# A nanobody against the antitoxin RelB

The target was RelB, a bacterial addiction module antitoxin, and the binder was a 114-residue nanobody. Every structure and binding outcome described here was computed rather than measured.

Target sequence: MEVRYSIALHPSVHKEDLPKLDKMWRRKIRDSVRSKLTTAPELFGVPLRQTLGGLRKLRVGDYRVIYQIEKKVVQILIISHRSVVYKDILKRIH

Starting nanobody: QVQLVESGGGLVQVGGSLRLSCVVSGSDFKYADMGWYRQAPGKRREMVADIDGDDDTKYAGSVKGRFTISRDNAKKTSYLQMNNVKPEDTGVYYCRLDSYNDYWGQGTQVTVSS

The predicted pose of the binder on its target:
């Protein structure tokens, strides 16, 4: 698939989320984000509802990548385990 | 903005040594893979060496034992030490930052002369 979008990370993703992941999952998530969200972020991720409307989620194993599409940039807001991701995203955006 | 600037290319005699550097400006160096690629005239760009954020390395078979890739995270710099160079090592050498986005340098020419 053709690359159509660039990726931007929320500063807390780099400072808080990535250090908590082991190397294998950091790489798997990066590869999935790059292959799927630079090409078809509206196809591969599913829209969130209610208070998280306008955001999308990509599933990578037990992890979730919450993102927003802004023109040609995919803004990664959080990378977190599925068990805590909704609580953590609410704190990060409010 | 991420920028990659290669340096250290030039003319080197067969059997000689050369060290290439790639300085990265931007915040994504720590978790990125750094790579060196080369392209000879009329040929496809090929991987030479790769190093990940934990200093695990990979090499093309044609350079294994002669070239060494390294990185300095504090300086956001990747190095390619080229030893015992051969005529087939001639080409333009490109630095690659392999992360959430894919970035390439402009290239630096290496010419091996006899």
């Amino acid at each position: 698939m053709e690359v159509r979008y660039s990726i931007a990370l929320h500063p807390s993703v780099h400072k808080e989320d990535l250090p908590k992941l082991d190397k294998m999952w950091r790489r798997k998530i990066r590869d999935s984000v790059r292959s799927k969200l630079t090409t078809a972020p509206e196809l591969f991720g599913v829209p969130l509802r209610q208070t998280l409307g306008g955001l999308r989620k990509l599933r990578v194993g037990d992890y979730r990548v919450i993102y927003q599409i802004e023109k040609k940039v995919v803004q990664i807001l959080i990378i977190s385990h599925r068990s805590v991701v909704y609580k953590d995203i609410l704190k990060r955006i409010h | 903005q991420v920028q990659l600037v290669e340096s250290g290319g030039g003319l080197v005699q067969v059997g000689g040594s050369l060290r290439l550097s790639c300085v990265v400006s931007g915040s994504d160096f720590k978790y990125a893979d750094m790579g060196w690629y080369r392209q000879a005239p009329g040929k496809r760009r090929e991987m030479v060496a790769d190093i990940d954020g934990d200093d695990d390395t990979k090499y093309a078979g044609s350079v294994k034992g002669r070239f060494t890739i390294s990185r300095d995270n504090a300086k956001k710099t990747s190095y390619l030490q080229m030893n015992n160079v051969k005529p087939e090592d001639t080409g333009v050498y490109y630095c690659r930052l392999d992360s959430y986005n894919d970035y390439w340098g402009q290239g630096t020419q290496v010419t091996v002369s006899s």

Residues are numbered sequentially along each chain, without an antibody numbering scheme. The starting design lay against a basic, largely helical face of the target. Its D33 (CDR1) formed salt bridges with target R27 and R30. In CDR2, D52 paired with target K23 and R27, and D54 and D56 with K23. Binder Y31 (CDR1) rested against target H14, L18 and R26.

In CDR3, D98 and S99 engaged target R34, which also lay near the binder's like-charged R96. Y100 nestled among target I7, L9, R30 and V33, and N101 hydrogen-bonded to the backbone of I7. Each candidate was made from, and compared with, the best design so far, called the working design. Mutations always refer to the binder.

## The H14 patch and the R34 contact

In the D28→T, Y31→F variant, predicted recognition of the target was poorer than in the working design. T28 settled against target H14, where the aspartate had made no lasting contact. F31 kept the tyrosine's partners and added target P19. These contacts did not explain the decline, and neither CDR1 mutation could be blamed individually.

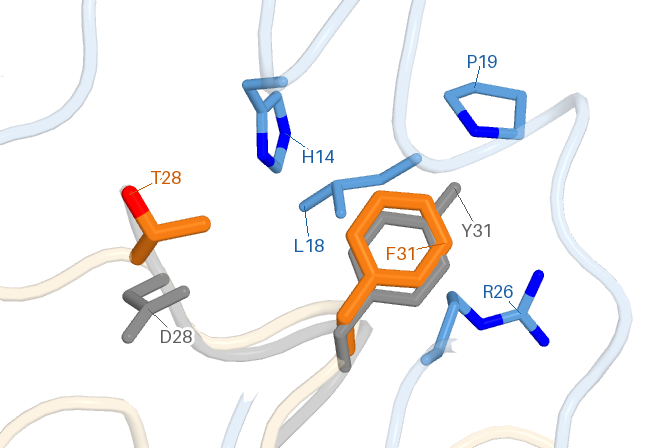
Y31→F and D28→T near target H14, L18, P19 and R26, with old side chains in gray, new ones in orange and target residues in blue. The close-ups each come from a single predicted structure, whose polar contacts are dashed; the description keeps to bonds found in a majority of the models.

When introduced alone, D98→E had essentially no effect on predicted binding. Glutamate preserved the salt bridge with target R34 and the backbone hydrogen bond to target R30. The flexible arginine could presumably accommodate either length of acidic side chain. The mutation was not kept.

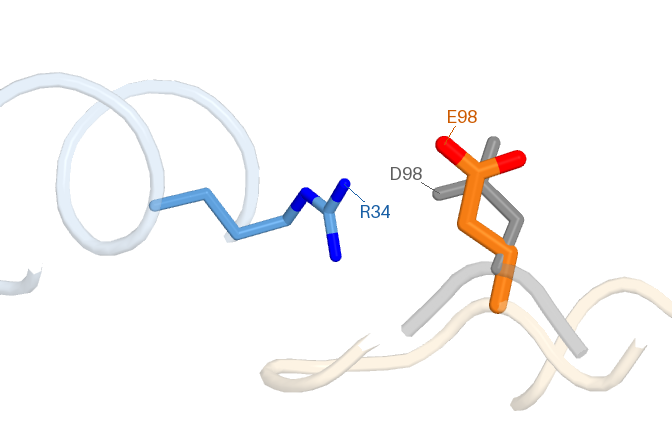
D98→E beside target R34.

Following Y31→H and D98→E, computed affinity decreased. H31 touched only target H14, giving up L18 and R26, while E98 retained its salt bridge and lay against target R34. Since D98→E alone had been neutral, the histidine was the likely cause, its smaller, more polar ring covering less of the patch.

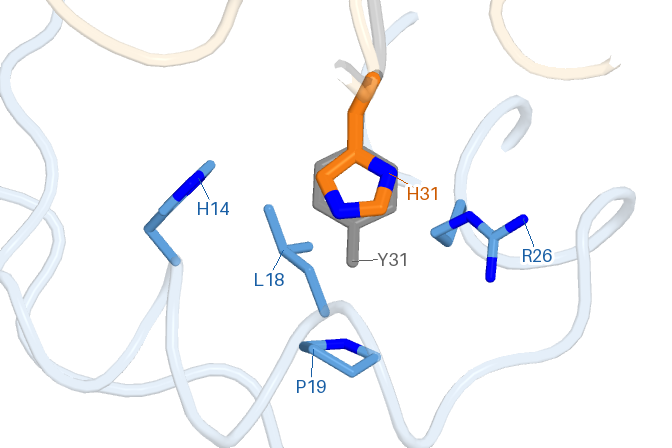
Y31→H with target H14, L18, P19 and R26.

## The acidic cluster and the CDR3 tip

In the D33→W, D56→E, N101→Y candidate, predicted recognition was far poorer, and the binder could not be placed reliably on the target. Tryptophan removed the charge that had paired with target R27 and R30, and tyrosine replaced the small amide next to target I7. E56 kept the charge that had faced target K23. The bulky substitutions seemed the likelier culprits, but their effects were not separated.

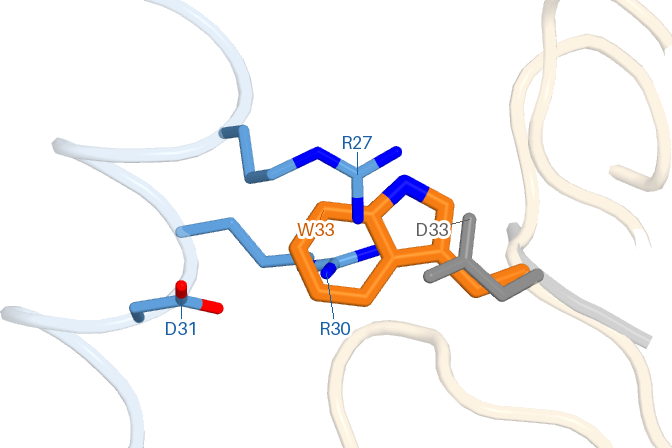
D33→W, laid onto the earlier design's pose, with target R27, R30 and D31.

On its own, N101→W severely impaired predicted binding and left no trustworthy model of the complex. The asparagine had lain against target I7 and hydrogen-bonded to its backbone. A large ring probably could not reproduce this close, polar fit against a strand, which may also have been true of tyrosine in the previous candidate.

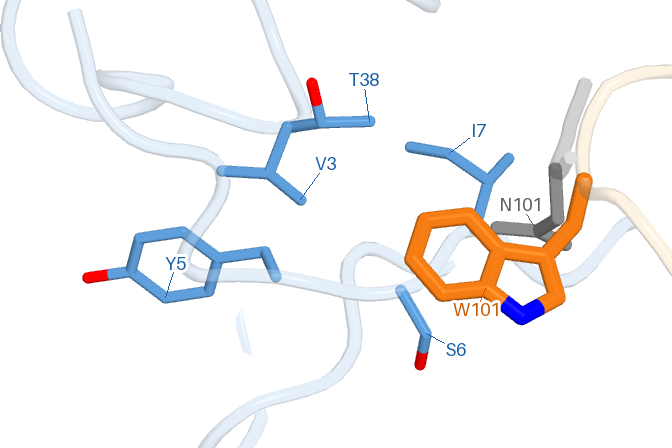
N101→W near target V3, Y5, S6, I7 and T38.

After D52→W and D54→K in CDR2, expected affinity fell sharply, and no dependable binding mode emerged. Both aspartates had paired with target K23, and D52 also with R27. Replacing them with a bulky ring and a positive charge plausibly spoiled the electrostatic match to this basic helix.

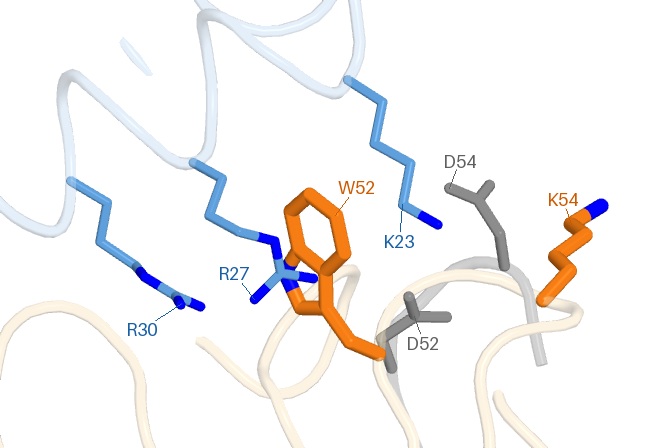
D52→W and D54→K, laid onto the earlier design's pose, with target K23, R27 and R30.

In the D56→S, D98→V, Y100→R variant, modelled recognition was much poorer, with the binder's position left uncertain. The mutations removed the acids facing target K23 and R34 and put a charge where tyrosine had met target I7, L9, R30 and V33. Arginine looked ill suited to that largely hydrophobic spot, although its share of the loss was unknown. The starting sequence remained the working design.

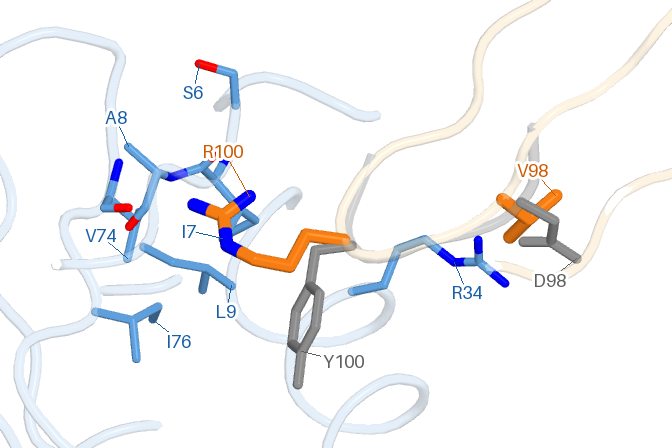
Y100→R and D98→V, laid onto the earlier design's pose, near target I7, A8, L9 and R34.

## The rim and CDR3 beside R34

Introduced together, K30→R, D55→S and D102→E improved predicted binding. None of the original residues, in CDR1, CDR2 and CDR3 respectively, had held a stable contact with the target. Afterwards only E102 reached it, just grazing target R34. A longer acid might have offered some extra attraction, but the contacts did not really account for the gain. All three mutations entered the working design.

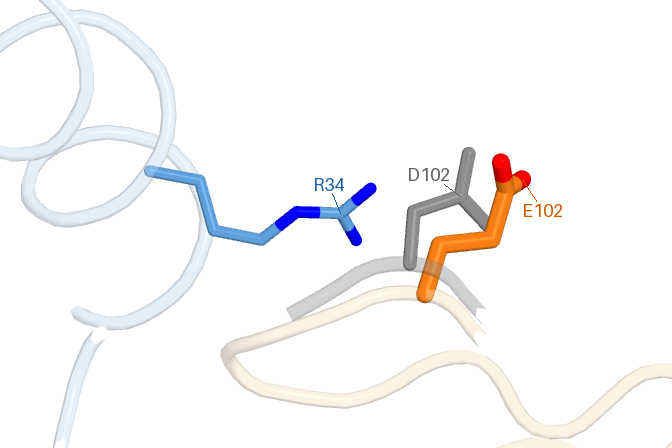
D102→E beside target R34.

With D98→Y, computed affinity increased. The aspartate's salt bridge to target R34 gave way to a ring that lay against target R30 and R34 and hydrogen-bonded to R34. A backbone hydrogen bond to R34 also shifted from binder S99 to Y100. Arginine has a long hydrocarbon stem and a flat head, and covering these surfaces was apparently worth more here than pairing with the charge. Y98 was carried forward.

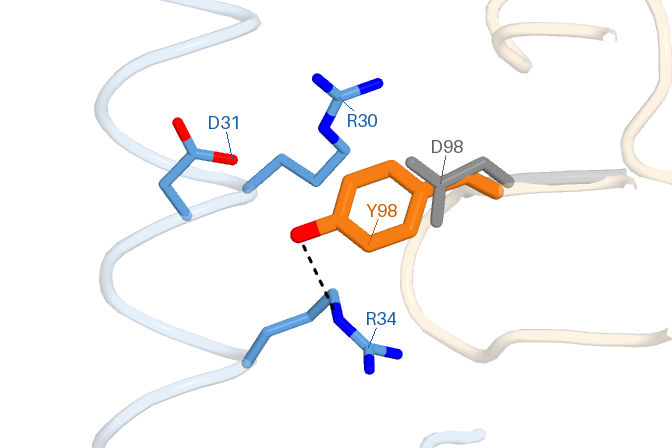
D98→Y with target R30, D31 and R34.

In the S99→H variant, predicted recognition was about equal to that of the working design. Serine had only brushed target R30 and R34. Histidine extended to target L9 and L18 as well, but all its contacts stayed faint, which probably explained the lack of benefit. S99 was retained.

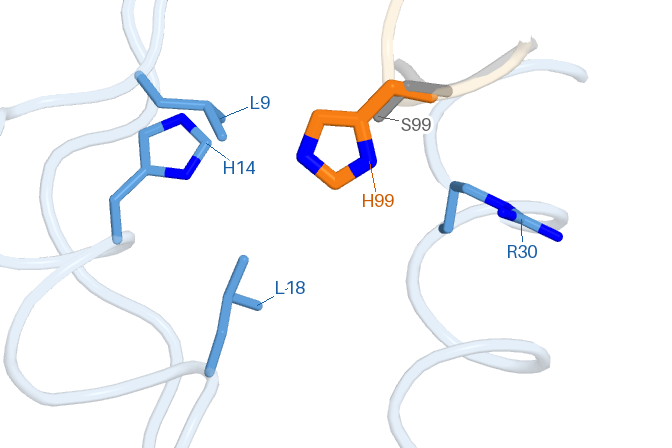
S99→H among target L9, H14, L18 and R30.

In combination, D28→T and Y98→L improved predicted binding. T28 sat against target H14, which the aspartate had only skimmed. L98 still covered target R30 and R34 without the tyrosine's hydrogen bond, suggesting that nonpolar contact was enough at this position. The gain could not be divided between the mutations, and both joined the working design. The result also shifted suspicion for the first candidate's decline toward Y31→F.

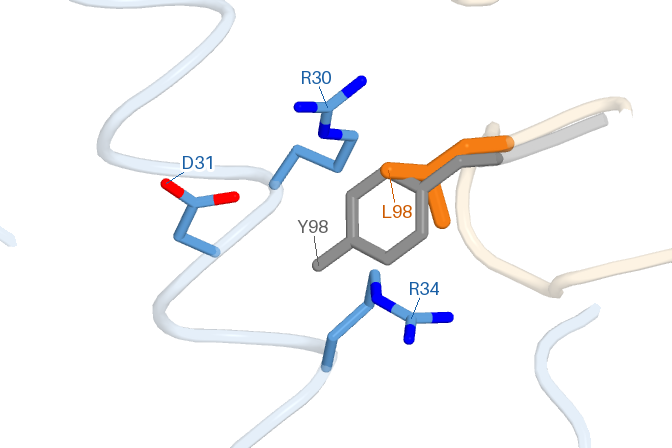
Y98→L with target R30, D31 and R34.

## The loops along the target's helices

Following T28→Q and D54→W, expected affinity dropped steeply, and the complex could no longer be modelled with confidence. In the working design, T28 touched target H14, and D54 now formed its salt bridge with target R26. Exchanging that acid for a large ring among basic residues may have been costly, but the longer glutamine could also have contributed.

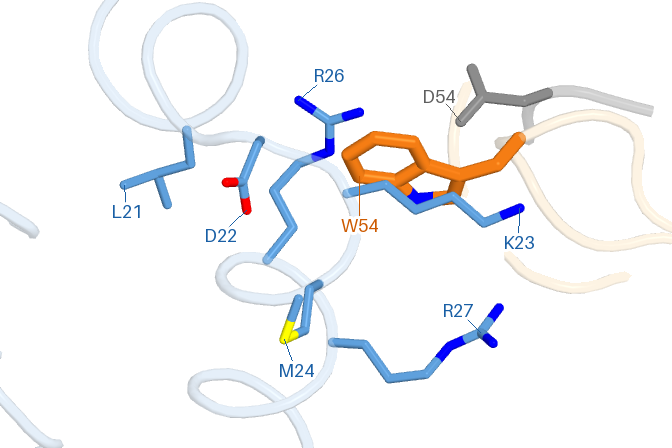
D54→W, laid onto the earlier design's pose, near target D22, K23, R26 and R27.

In the Y31→F, S55→N, L98→D candidate, predicted recognition was far poorer. F31 touched the same target residues as the tyrosine (H14, L18, P19 and R26), and position 55 stayed clear of the target. D98 restored the salt bridge to target R34 but gave up leucine's nonpolar contact with R30 and R34. Binder N101 also lost its packing against target I7, instead meeting S6 and hydrogen-bonding to the backbone of Y5. The loss fitted an advantage for an uncharged, larger residue at 98, though the missing hydroxyl at 31 may have mattered too.

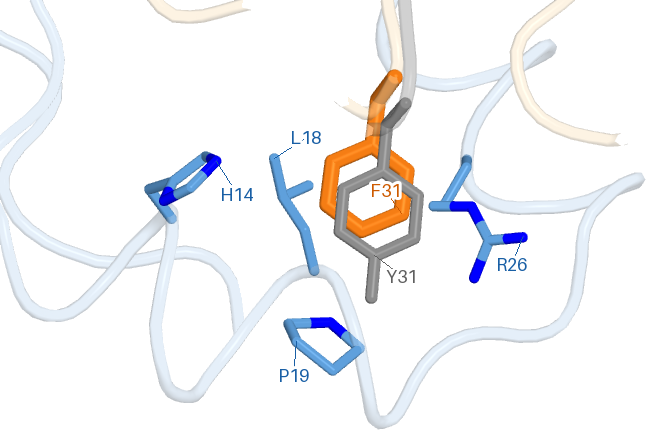
Y31→F with target H14, L18, P19 and R26.

Applied together, Y31→W and Y100→S greatly weakened predicted binding, and no convincing arrangement of the complex was found. Serine was presumably too small to replace the ring among target I7, L9, R30 and V33, while tryptophan may have crowded the patch around target L18. Either could have been responsible.

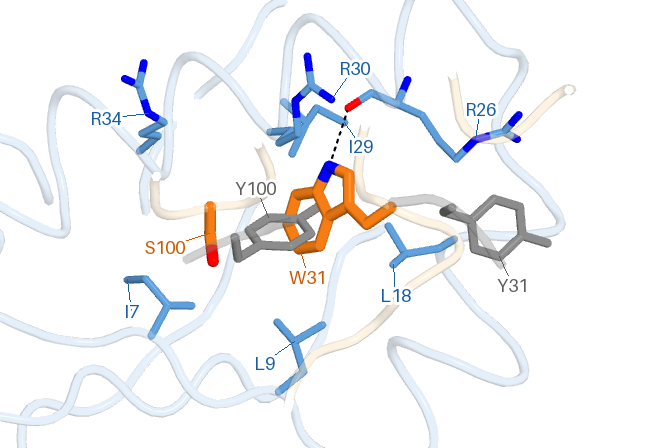
Y31→W and Y100→S near target I7, L9, L18, R26 and R30.

After D52→P and S99→D, computed affinity decreased. Proline lost the salt bridges to target K23 and R27 and made only glancing contact with R27. Binder D56 also lost its bridge to K23, although D54 came to rest against that lysine. D99, like serine, merely brushed target R30 and R34, so the disrupted CDR2 charge network was the more plausible cause.

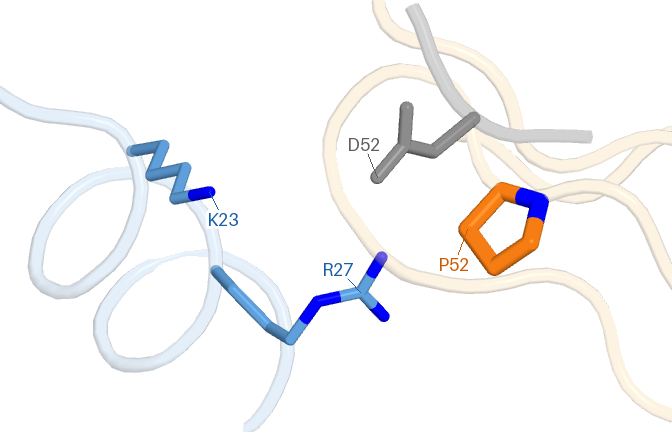
D52→P with target K23 and R27.

In the T28→S, Y31→R variant, predicted recognition was much poorer. Serine, lacking threonine's methyl group, scarcely reached target H14. R31 abandoned the tyrosine's packing and brought a positive charge close to target R26, and binder D33 lost its salt bridge to target R27. Repulsion and reduced packing probably acted together.

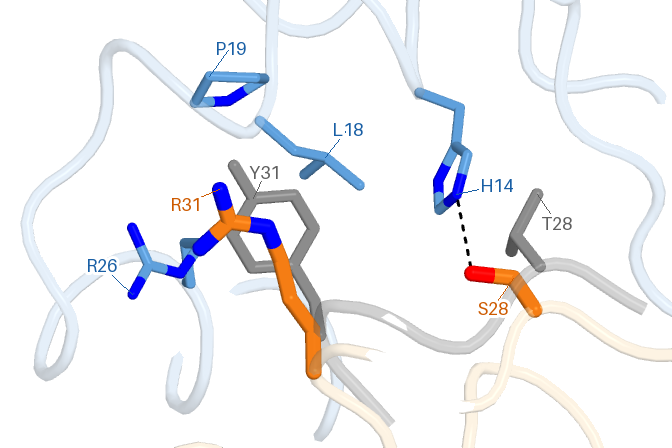
Y31→R and T28→S with target H14, L18, P19 and R26.

When introduced as a pair, D56→L and S99→G left predicted binding about the same. Leucine traded the salt bridge to target K23 for a faint touch, and glycine remained as marginal to target R30 and R34 as serine had been. The D56 bridge thus appeared dispensable, perhaps because D52 could also pair with K23. Neither mutation was kept.

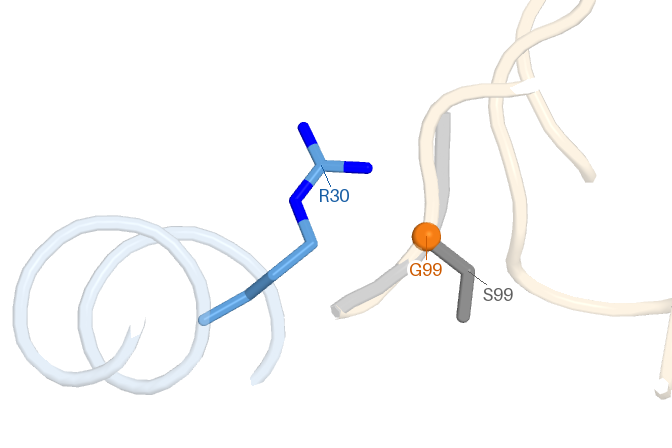
S99→G beside target R30.

## The resulting complex

The best design overall carried D28→T, K30→R, D55→S, D98→L (by way of tyrosine) and D102→E. Its predicted binding was far better than that of the starting design, and its interface was modelled with confidence.

Final nanobody: QVQLVESGGGLVQVGGSLRLSCVVSGSTFRYADMGWYRQAPGKRREMVADIDGDSDTKYAGSVKGRFTISRDNAKKTSYLQMNNVKPEDTGVYYCRLLSYNEYWGQGTQVTVSS

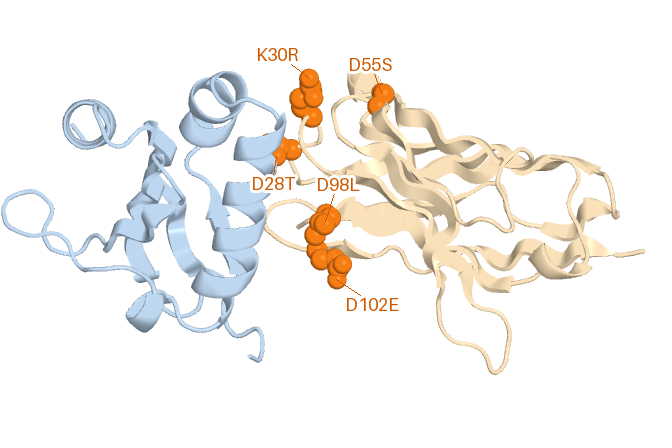
The whole final complex, with the target in pale blue, the binder in pale orange and side chains that differ from the start as orange spheres.

## What the target wants from a binder

The predictions favored acidic residues at binder positions 33, 52 and 54, facing target K23, R26, R27 and R30, with the acid at 56 apparently optional. They also favored tyrosine at 31 against target H14, L18, P19 and R26, and at 100 against I7, L9, R30 and V33. Most of this evidence came from combined mutations. Single mutations supported the small, polar N101 beside the target strand and tyrosine over an acid at 98, where leucine also served well against target R30 and R34. Threonine suited position 28 next to target H14, while position 99 tolerated different sizes.

The changes to avoid, on these predictions, were large rings at 101 or in place of the central acids, positive charges facing the basic helices, and replacement of the tyrosines at 31 and 100. Charge pairing alone was an incomplete guide, since at position 98 the models preferred covering the target's arginines to forming a salt bridge.